# Fitting a nanobody to acylphosphatase

A methionine sits on a helix of acylphosphatase from Chlamydiia, its flexible, oily side chain surrounded by arginines and histidines. This enzyme is the target, and the binder is a nanobody with three variable loops, CDR1 to CDR3.

Target sequence: MSDFEFKNIKLELHVIVWGRVQGVGFRMAARHYALKYNLVGSVQNLEDGNVEIFAQGSRQELEKFIQDIKDHFNHGYIARMDTKYSKPTHAFHQFMILS

Starting nanobody: QVQLQESGGGLVQAGGSLRLSCAASGGTSSIYLMAWFRQAPGKAREFAAGIVRSDGYTDYEDSVKGRFTISRDNAKNTMYLQMNSLKPEDTAVYYCAAFLPLGGGGFYGAESANYWGKGTQVTVSS

Backbone model:
Amino acid sequence: MSDFEFKNIKLELHVIVWGRVQGVGFRMAARHYALKYNLVGSVQNLEDGNVEIFAQGSRQELEKFIQDIKDHFNHGYIARMDTKYSKPTHAFHQFMILS
Amino acid sequence: QVQLQESGGGLVQAGGSLRLSCAASGGTSSIYLMAWFRQAPGKAREFAAGIVRSDGYTDYEDSVKGRFTISRDNAKNTMYLQMNSLKPEDTAVYYCAAFLPLGGGGFYGAESANYWGKGTQVTVSS
């Protein structure tokens, strides 16, 4: 019980981002903030113009990551961001930009 | 203040190659990311390729991936863009951009770069 009380439970965050998010350096920025919080996962441009992010870490780290992305791409870039937290469903070992 | 100067633009036939250079001067040690953006006639300025100073990580816009290669020479504070298999749709003004690290929120889209060069014209004829 004591070890559990001091450990961050690993979660997976799945994000779909709508807006002016492709062709603007979004994937590089997402990687930057993921590395800041030692997150693993991926970011990918989708064919529909959206960006998909998977990130794994503690809830606190994931919340800070999302807030930094929102702050970076201030009003006018991100039109919508759908987020879902779950248990890990992917095996990630680093944070990667996928084509 | 960081100053960026592009060179290497010009007129080239489709299928040809060009190499762009971006020489950085001034307080360059603070630069986190350098990138090439391009602006075709009547279009918005768009990201083409970027390179992170600290670890050399690169990213490319899908339309140039496999044809363009970004690199840098840290000793000369110069970034390069090798453009191969050029197509008429690559015709644009190419801008060098530099982004400072987090204190200012990392990097943004084209309107958010901390420093810009004046641009160099690339024209690809059919």
């Amino acid at each position: 019980m004591s070890d559990f009380e001091f450990k961050n439970i690993k979660l997976e965050l799945h994000v779909i981002v709508w807006g002016r998010v492709q062709g603007v350096g979004f994937r590089m920025a997402a990687r930057h903030y993921a590395l800041k919080y030692n997150l693993v996962g991926s970011v990918q441009n989708l064919e529909d113009g959206n960006v998909e992010i998977f990130a794994q870490g503690s809830r606190q780290e994931l919340e800070k990551f999302i807030q930094d992305i929102k702050d970076h791409f201030n009003h006018g870039y991100i039109a919508r961001m759908d987020t879902k937290y779950s248990k890990p469903t992917h095996a990630f070992h680093q944070f990667m930009i996928l084509s | 203040q960081v100053q960026l100067q592009e060179s290497g633009g010009g007129l080239v036939q489709a299928g040809g190659s060009l190499r762009l250079s971006c020489a950085a001067s001034g307080g360059t040690s603070s630069i986190y990311l350098m990138a090439w953006f391009r602006q075709a006639p009547g279009k918005a300025r768009e990201f083409a390729a970027g390179i992170v100073r600290s670890d050399g990580y690169t990213d490319y816009e899908d339309s140039v991936k496999g044809r363009f290669t970004i690199s840098r020479d840290n000793a000369k504070n110069t970034m390069y863009l090798q453009m191969n298999s050029l197509k008429p749709e690559d015709t644009a003004v190419y801008y060098c951009a530099a982004f400072l690290p987090l204190g200012g929120g990392g990097f943004y889209g084209a309107e958010s770069a901390n420093y810009w060069g004046k641009g160099t014209q690339v024209t690809v004829s059919s």

Numbering runs sequentially along each chain rather than following an antibody scheme. All structures and binding effects here are computed predictions, and experiments might tell a different story.

## The binder's loops

What does G104P do in CDR3? Predicted affinity falls below that of the starting design. Proline restricts a backbone that glycine leaves free, but neither version docks convincingly, so contacts cannot explain the drop.

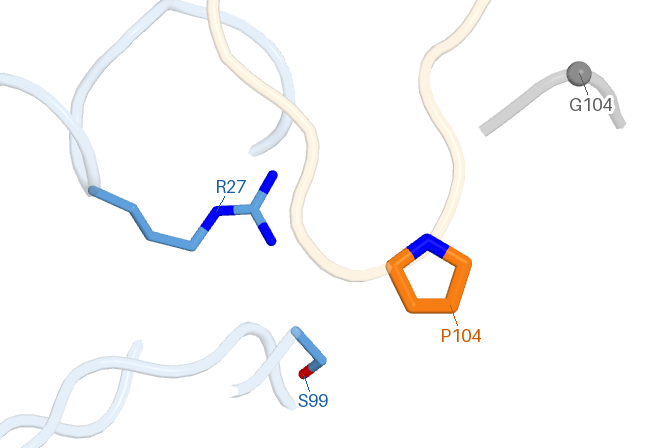
G104P near target Arg27 and Ser99, with the old binder laid onto the new pose, the old side chain gray, the new one orange and target residues blue. Throughout, dashed lines are the polar contacts of just the one model drawn; the discussion ignores those that don't recur across predictions.

How does the starting design take L33W/Y57D? The predicted effect is negative. CDR1 gains a bulky ring while CDR2 trades one for a negative charge, and the binder's placement stays uncertain.

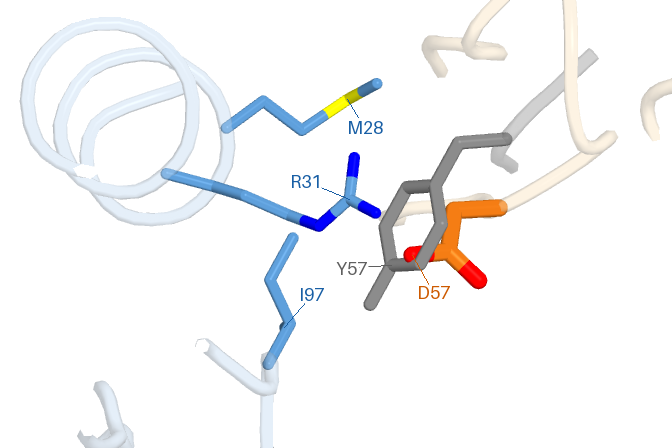
Y57D with target Met28, Arg31 and Ile97.

What about V52I/E111D? Predicted affinity falls. These conservative substitutions enlarge a hydrophobic side chain in CDR2 and shorten an acid in CDR3, with no reliable complex to interpret.

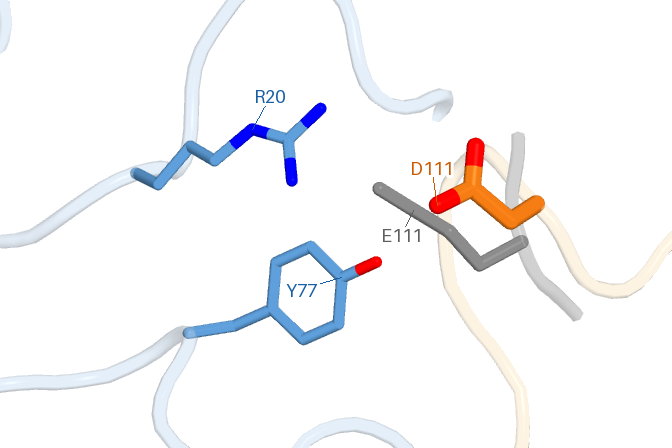
E111D with target Arg20 and Tyr77.

Does adding positive charge with D59R/L102K help? No, the predicted effect is negative. Reversing a CDR2 charge and replacing a CDR3 leucine with lysine leaves the binding mode unresolved.

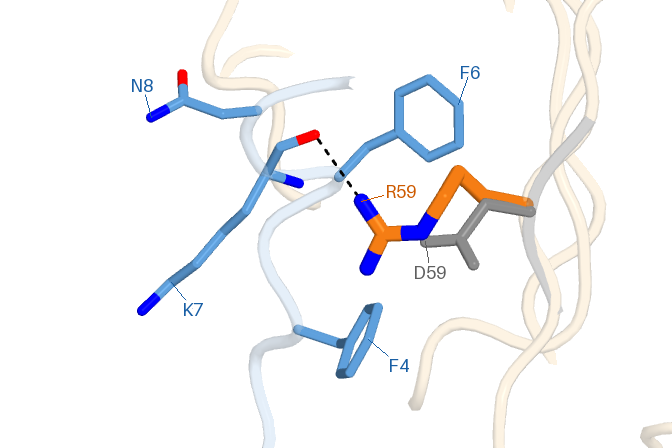
D59R near target Phe4, Phe6, Lys7 and Asn8, with the old binder laid onto the new pose.

Where does Y57F/L102W lead? Predicted affinity is about unchanged, so the starting design stays. Removing a hydroxyl from CDR2 and adding an indole to CDR3 does not settle the binder on the target.

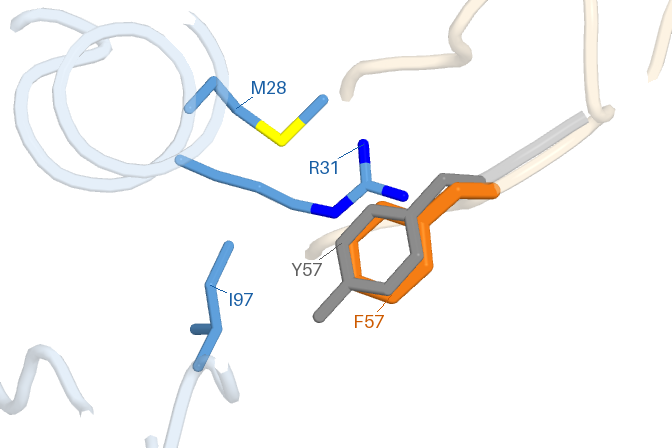
Y57F with target Met28, Arg31 and Ile97.

And D55T/G105H? Here predicted affinity falls. CDR2 loses an acid and a flexible CDR3 glycine gains a ring, but the docking is too uncertain to say which matters.

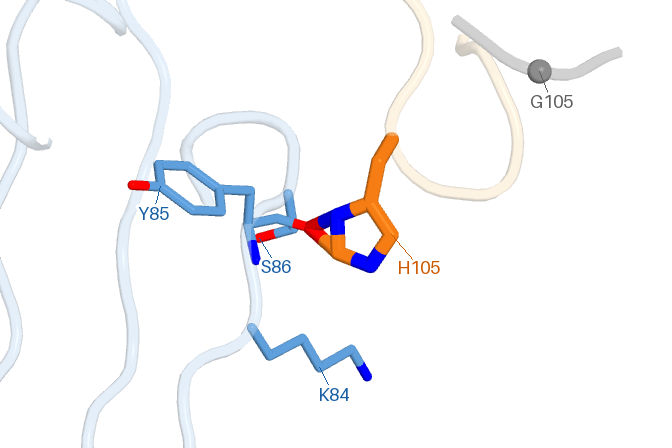
G105H near target Lys84, Tyr85 and Ser86, with the old binder laid onto the new pose.

## Along the target's Met28 helix

What happens with L33I alone? The predicted effect is negative. Isoleucine moves this CDR1 side chain's branch closer to the backbone, and there is still no trustworthy pose to explain the result. The starting sequence remains the best design so far.

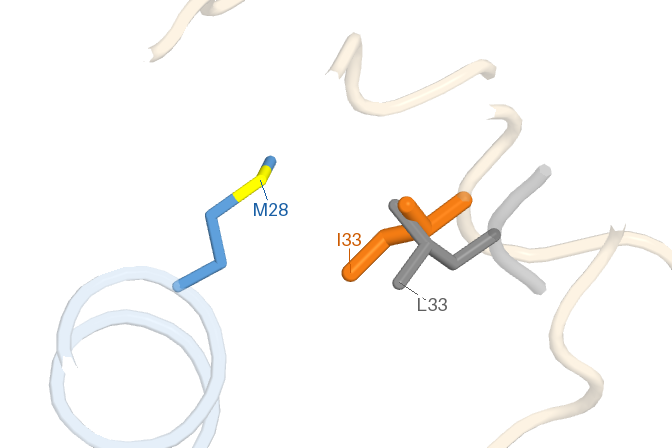
L33I with target Met28.

What if CDR3 gains one hydroxyl and loses another, through F99Y/Y108F? Predicted affinity rises, and both substitutions are kept. The binder now has a credible pose, with its Phe108 against target Met28, Ala29 and His32, while its Tyr99 makes no consistent contact. A nonpolar ring plausibly suits that helical patch, but this step cannot separate the two changes.

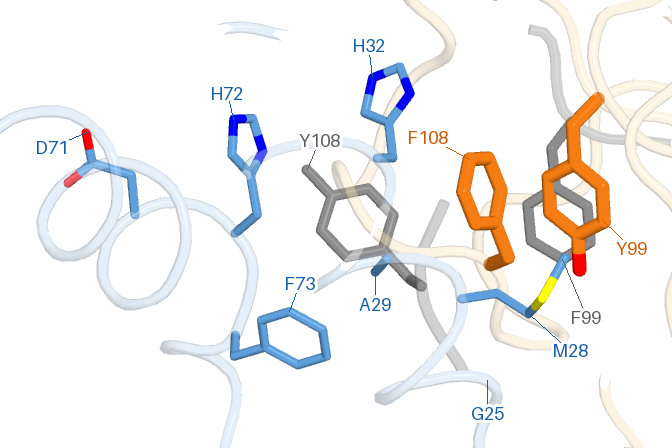
Y108F and F99Y with target residues including Met28, Ala29, His32 and His72.

How does CDR2 respond to V52F? The predicted effect is positive, and Phe52 carries forward. Valine only grazes target Met28 and Arg31, whereas phenylalanine rests against both and reaches His32, probably filling space that valine leaves open.

The wider interface shifts too. Binder Phe47 gains contact with target Met28, while binder Tyr32, Glu61 and Asp62 lose their polar links to target His32, Gly23 and Arg27, respectively. The added packing appears to outweigh those losses.

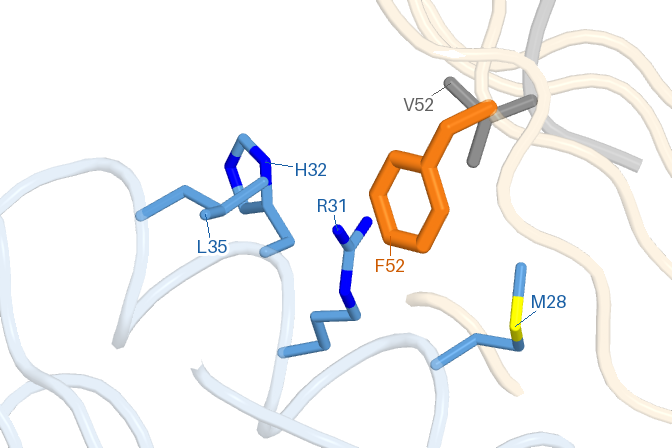
V52F with target Met28, Arg31, His32 and Leu35.

Does restoring the hydroxyl with F108Y matter? Predicted affinity holds about level, and Phe108 stays. By now the phenylalanine lies against target Ala29, while tyrosine merely brushes target His72. Either ring seems acceptable here, a reason not to credit the earlier gain to Phe108 alone.

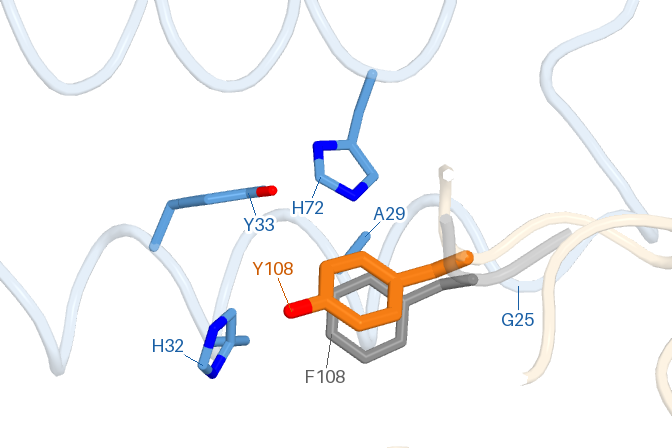
F108Y with target Gly25, Ala29, His32, Tyr33 and His72.

What does L33I do in this background? Predicted affinity rises, and Ile33 is retained. Both isomers sit against target Met28, and the new contact appears elsewhere, between binder Leu102 and target His72. The benefit may be indirect, through a shift in CDR3. Since the same substitution sets the starting design back, its value evidently depends on its neighbors.

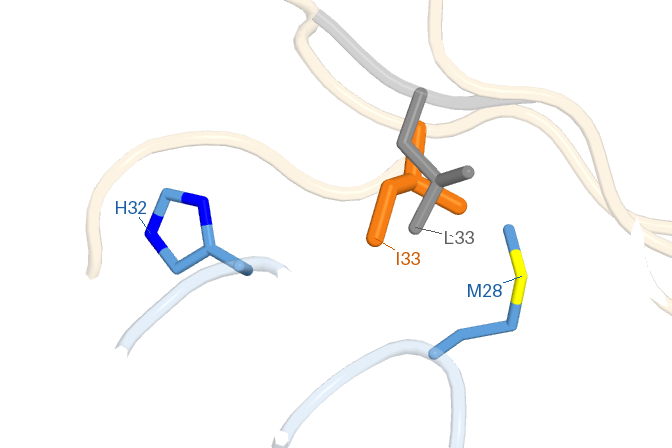
L33I with target Met28 and His32.

## Around target His32 and His72

How does Y32M/L102R fare? Its predicted effect is positive, making this the best design so far. Binder Met32 leans on target His32 as the tyrosine does, while binder Arg102 gives up leucine's contact with target His72 and finds no stable partner. These contacts do not explain the gain.

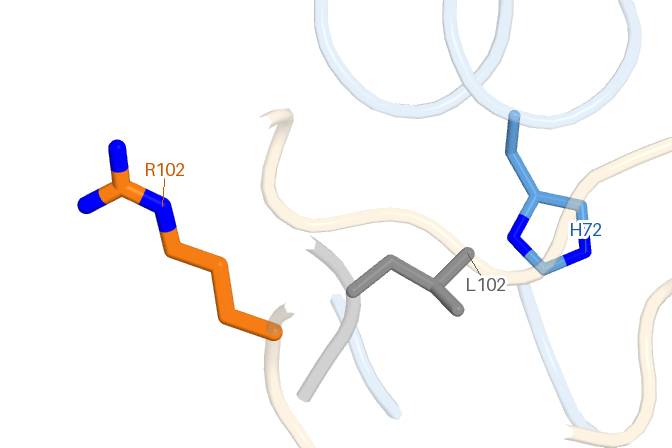
L102R with target His72.

What comes of F52I/D59Y in CDR2? Predicted affinity falls sharply, and the variant no longer docks reliably. Before the change, binder Phe52 covers target Met28, Arg31, His32 and Leu35, and binder Asp59 forms a salt bridge with target Arg27 while touching Met28 and Ile97. Losing the broad ring, the charge pair or both could be responsible. Neither substitution is kept.

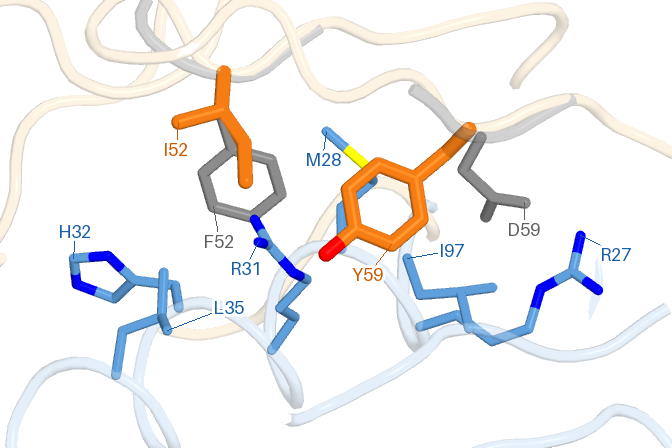
D59Y and F52I near target Arg27, Met28, Arg31 and His32, with the variant laid onto the earlier design's pose.

Is I51Q/F108L an improvement? No, predicted affinity falls and the pair is dropped. Binder position 51 only skims target Met28 with either residue. Binder Leu108 keeps the backbone hydrogen bond to target His72 but loses the packing that Phe108 now makes with His32 and His72. A flat ring may suit these histidines better, consistent with tyrosine being tolerated, though Gln51 could also disturb the nanobody itself.

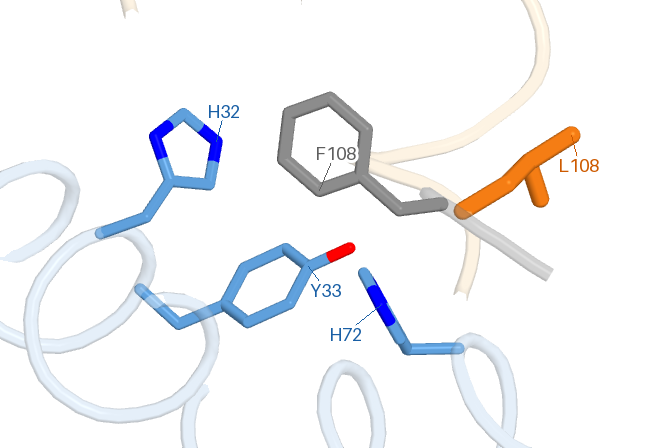
F108L with target His32, Tyr33 and His72.

What follows from M32Y/G104P? The predicted effect is positive, and both are adopted. The binder's restored Tyr32 still meets target His32, and its Pro104 has no lasting target contact. Farther along CDR3, binder Ser112 gains a hydrogen bond to the backbone of target Val24, another from its own backbone to His72, and packing against Phe73. Proline may shape the loop usefully here, despite its negative predicted effect in the starting design, but Tyr32 could also contribute.

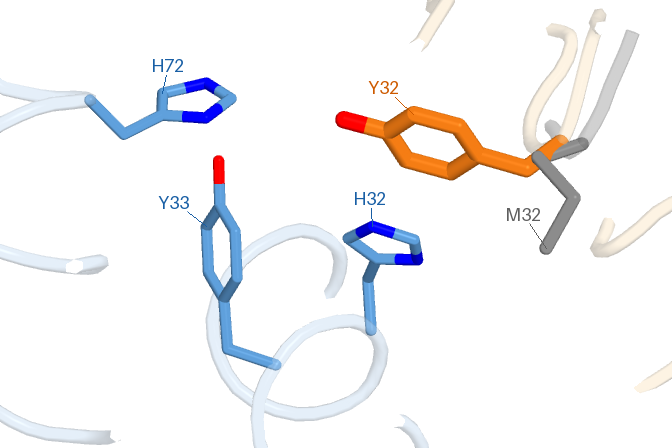
M32Y with target His32, Tyr33 and His72.

## CDR3's polar side chains

What does S112D do to the best design so far? Predicted affinity falls steeply, so serine stays. Aspartate loses the hydrogen bonds to target Val24 and His72, along with the packing on His72 and Phe73. A small hydroxyl probably fits this partly nonpolar spot, where a larger, charged carboxylate would be costly to strip of water.

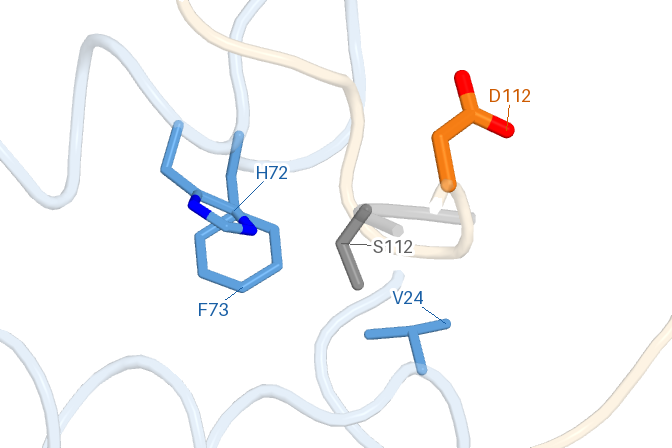
S112D with target Val24, His72 and Phe73.

And what of R102N? The predicted effect is negative, and arginine remains. In the best design so far, binder Arg102 has a salt bridge with target Asp71, which the shorter, neutral asparagine cannot form. Binder Ser112 also loses its hydrogen bonds to target Val24 and His72 and its contact with Phe73, suggesting that the charge pair helps hold the loop in place.

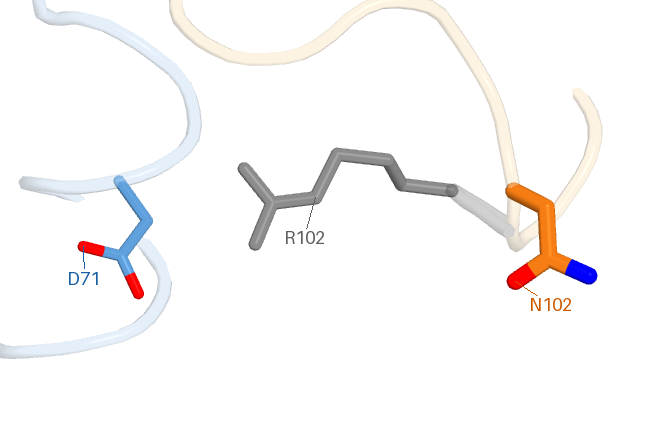
R102N with target Asp71.

## What this surface wants

The best design overall carries L33I/V52F/F99Y/L102R/G104P/Y108F. Its predicted affinity is far above the starting design's, and its interface is modelled with confidence.

Final nanobody: QVQLQESGGGLVQAGGSLRLSCAASGGTSSIYIMAWFRQAPGKAREFAAGIFRSDGYTDYEDSVKGRFTISRDNAKNTMYLQMNSLKPEDTAVYYCAAYLPRGPGGFFGAESANYWGKGTQVTVSS

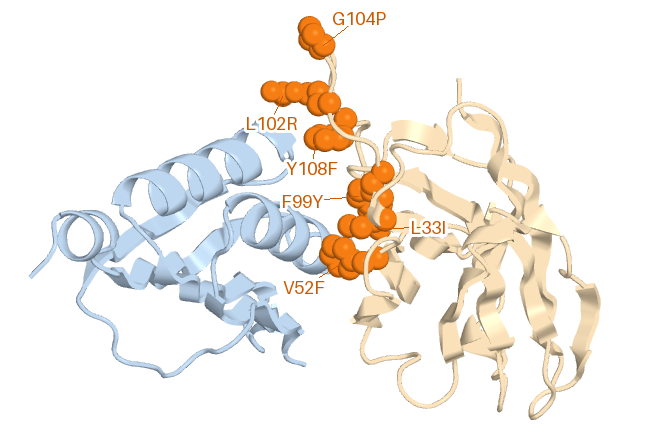
The whole final complex, with the target pale blue, the binder pale orange and side chains that differ from the start as orange spheres.

The predictions favor hydrophobic cover for target Met28, supplied by binder Ile33, framework Phe47 and an aromatic Phe52. Around that patch they favor complementary charges: binder Asp55 and Asp59 opposite target Arg31 and Arg27, and binder Arg102 opposite target Asp71. Rings line the histidines, with binder Tyr32 on target His32 and binder Tyr99 and Phe108 on target His72. At binder position 112, a small, neutral hydrogen-bonding side chain is preferred.

The clearest changes to avoid, by these predictions, are aspartate at binder position 112 and asparagine in place of Arg102. Replacing the binder's rings at 52 or 108 with aliphatic side chains, or removing its acid at 59, also looks unfavorable, although that evidence comes mostly from paired substitutions.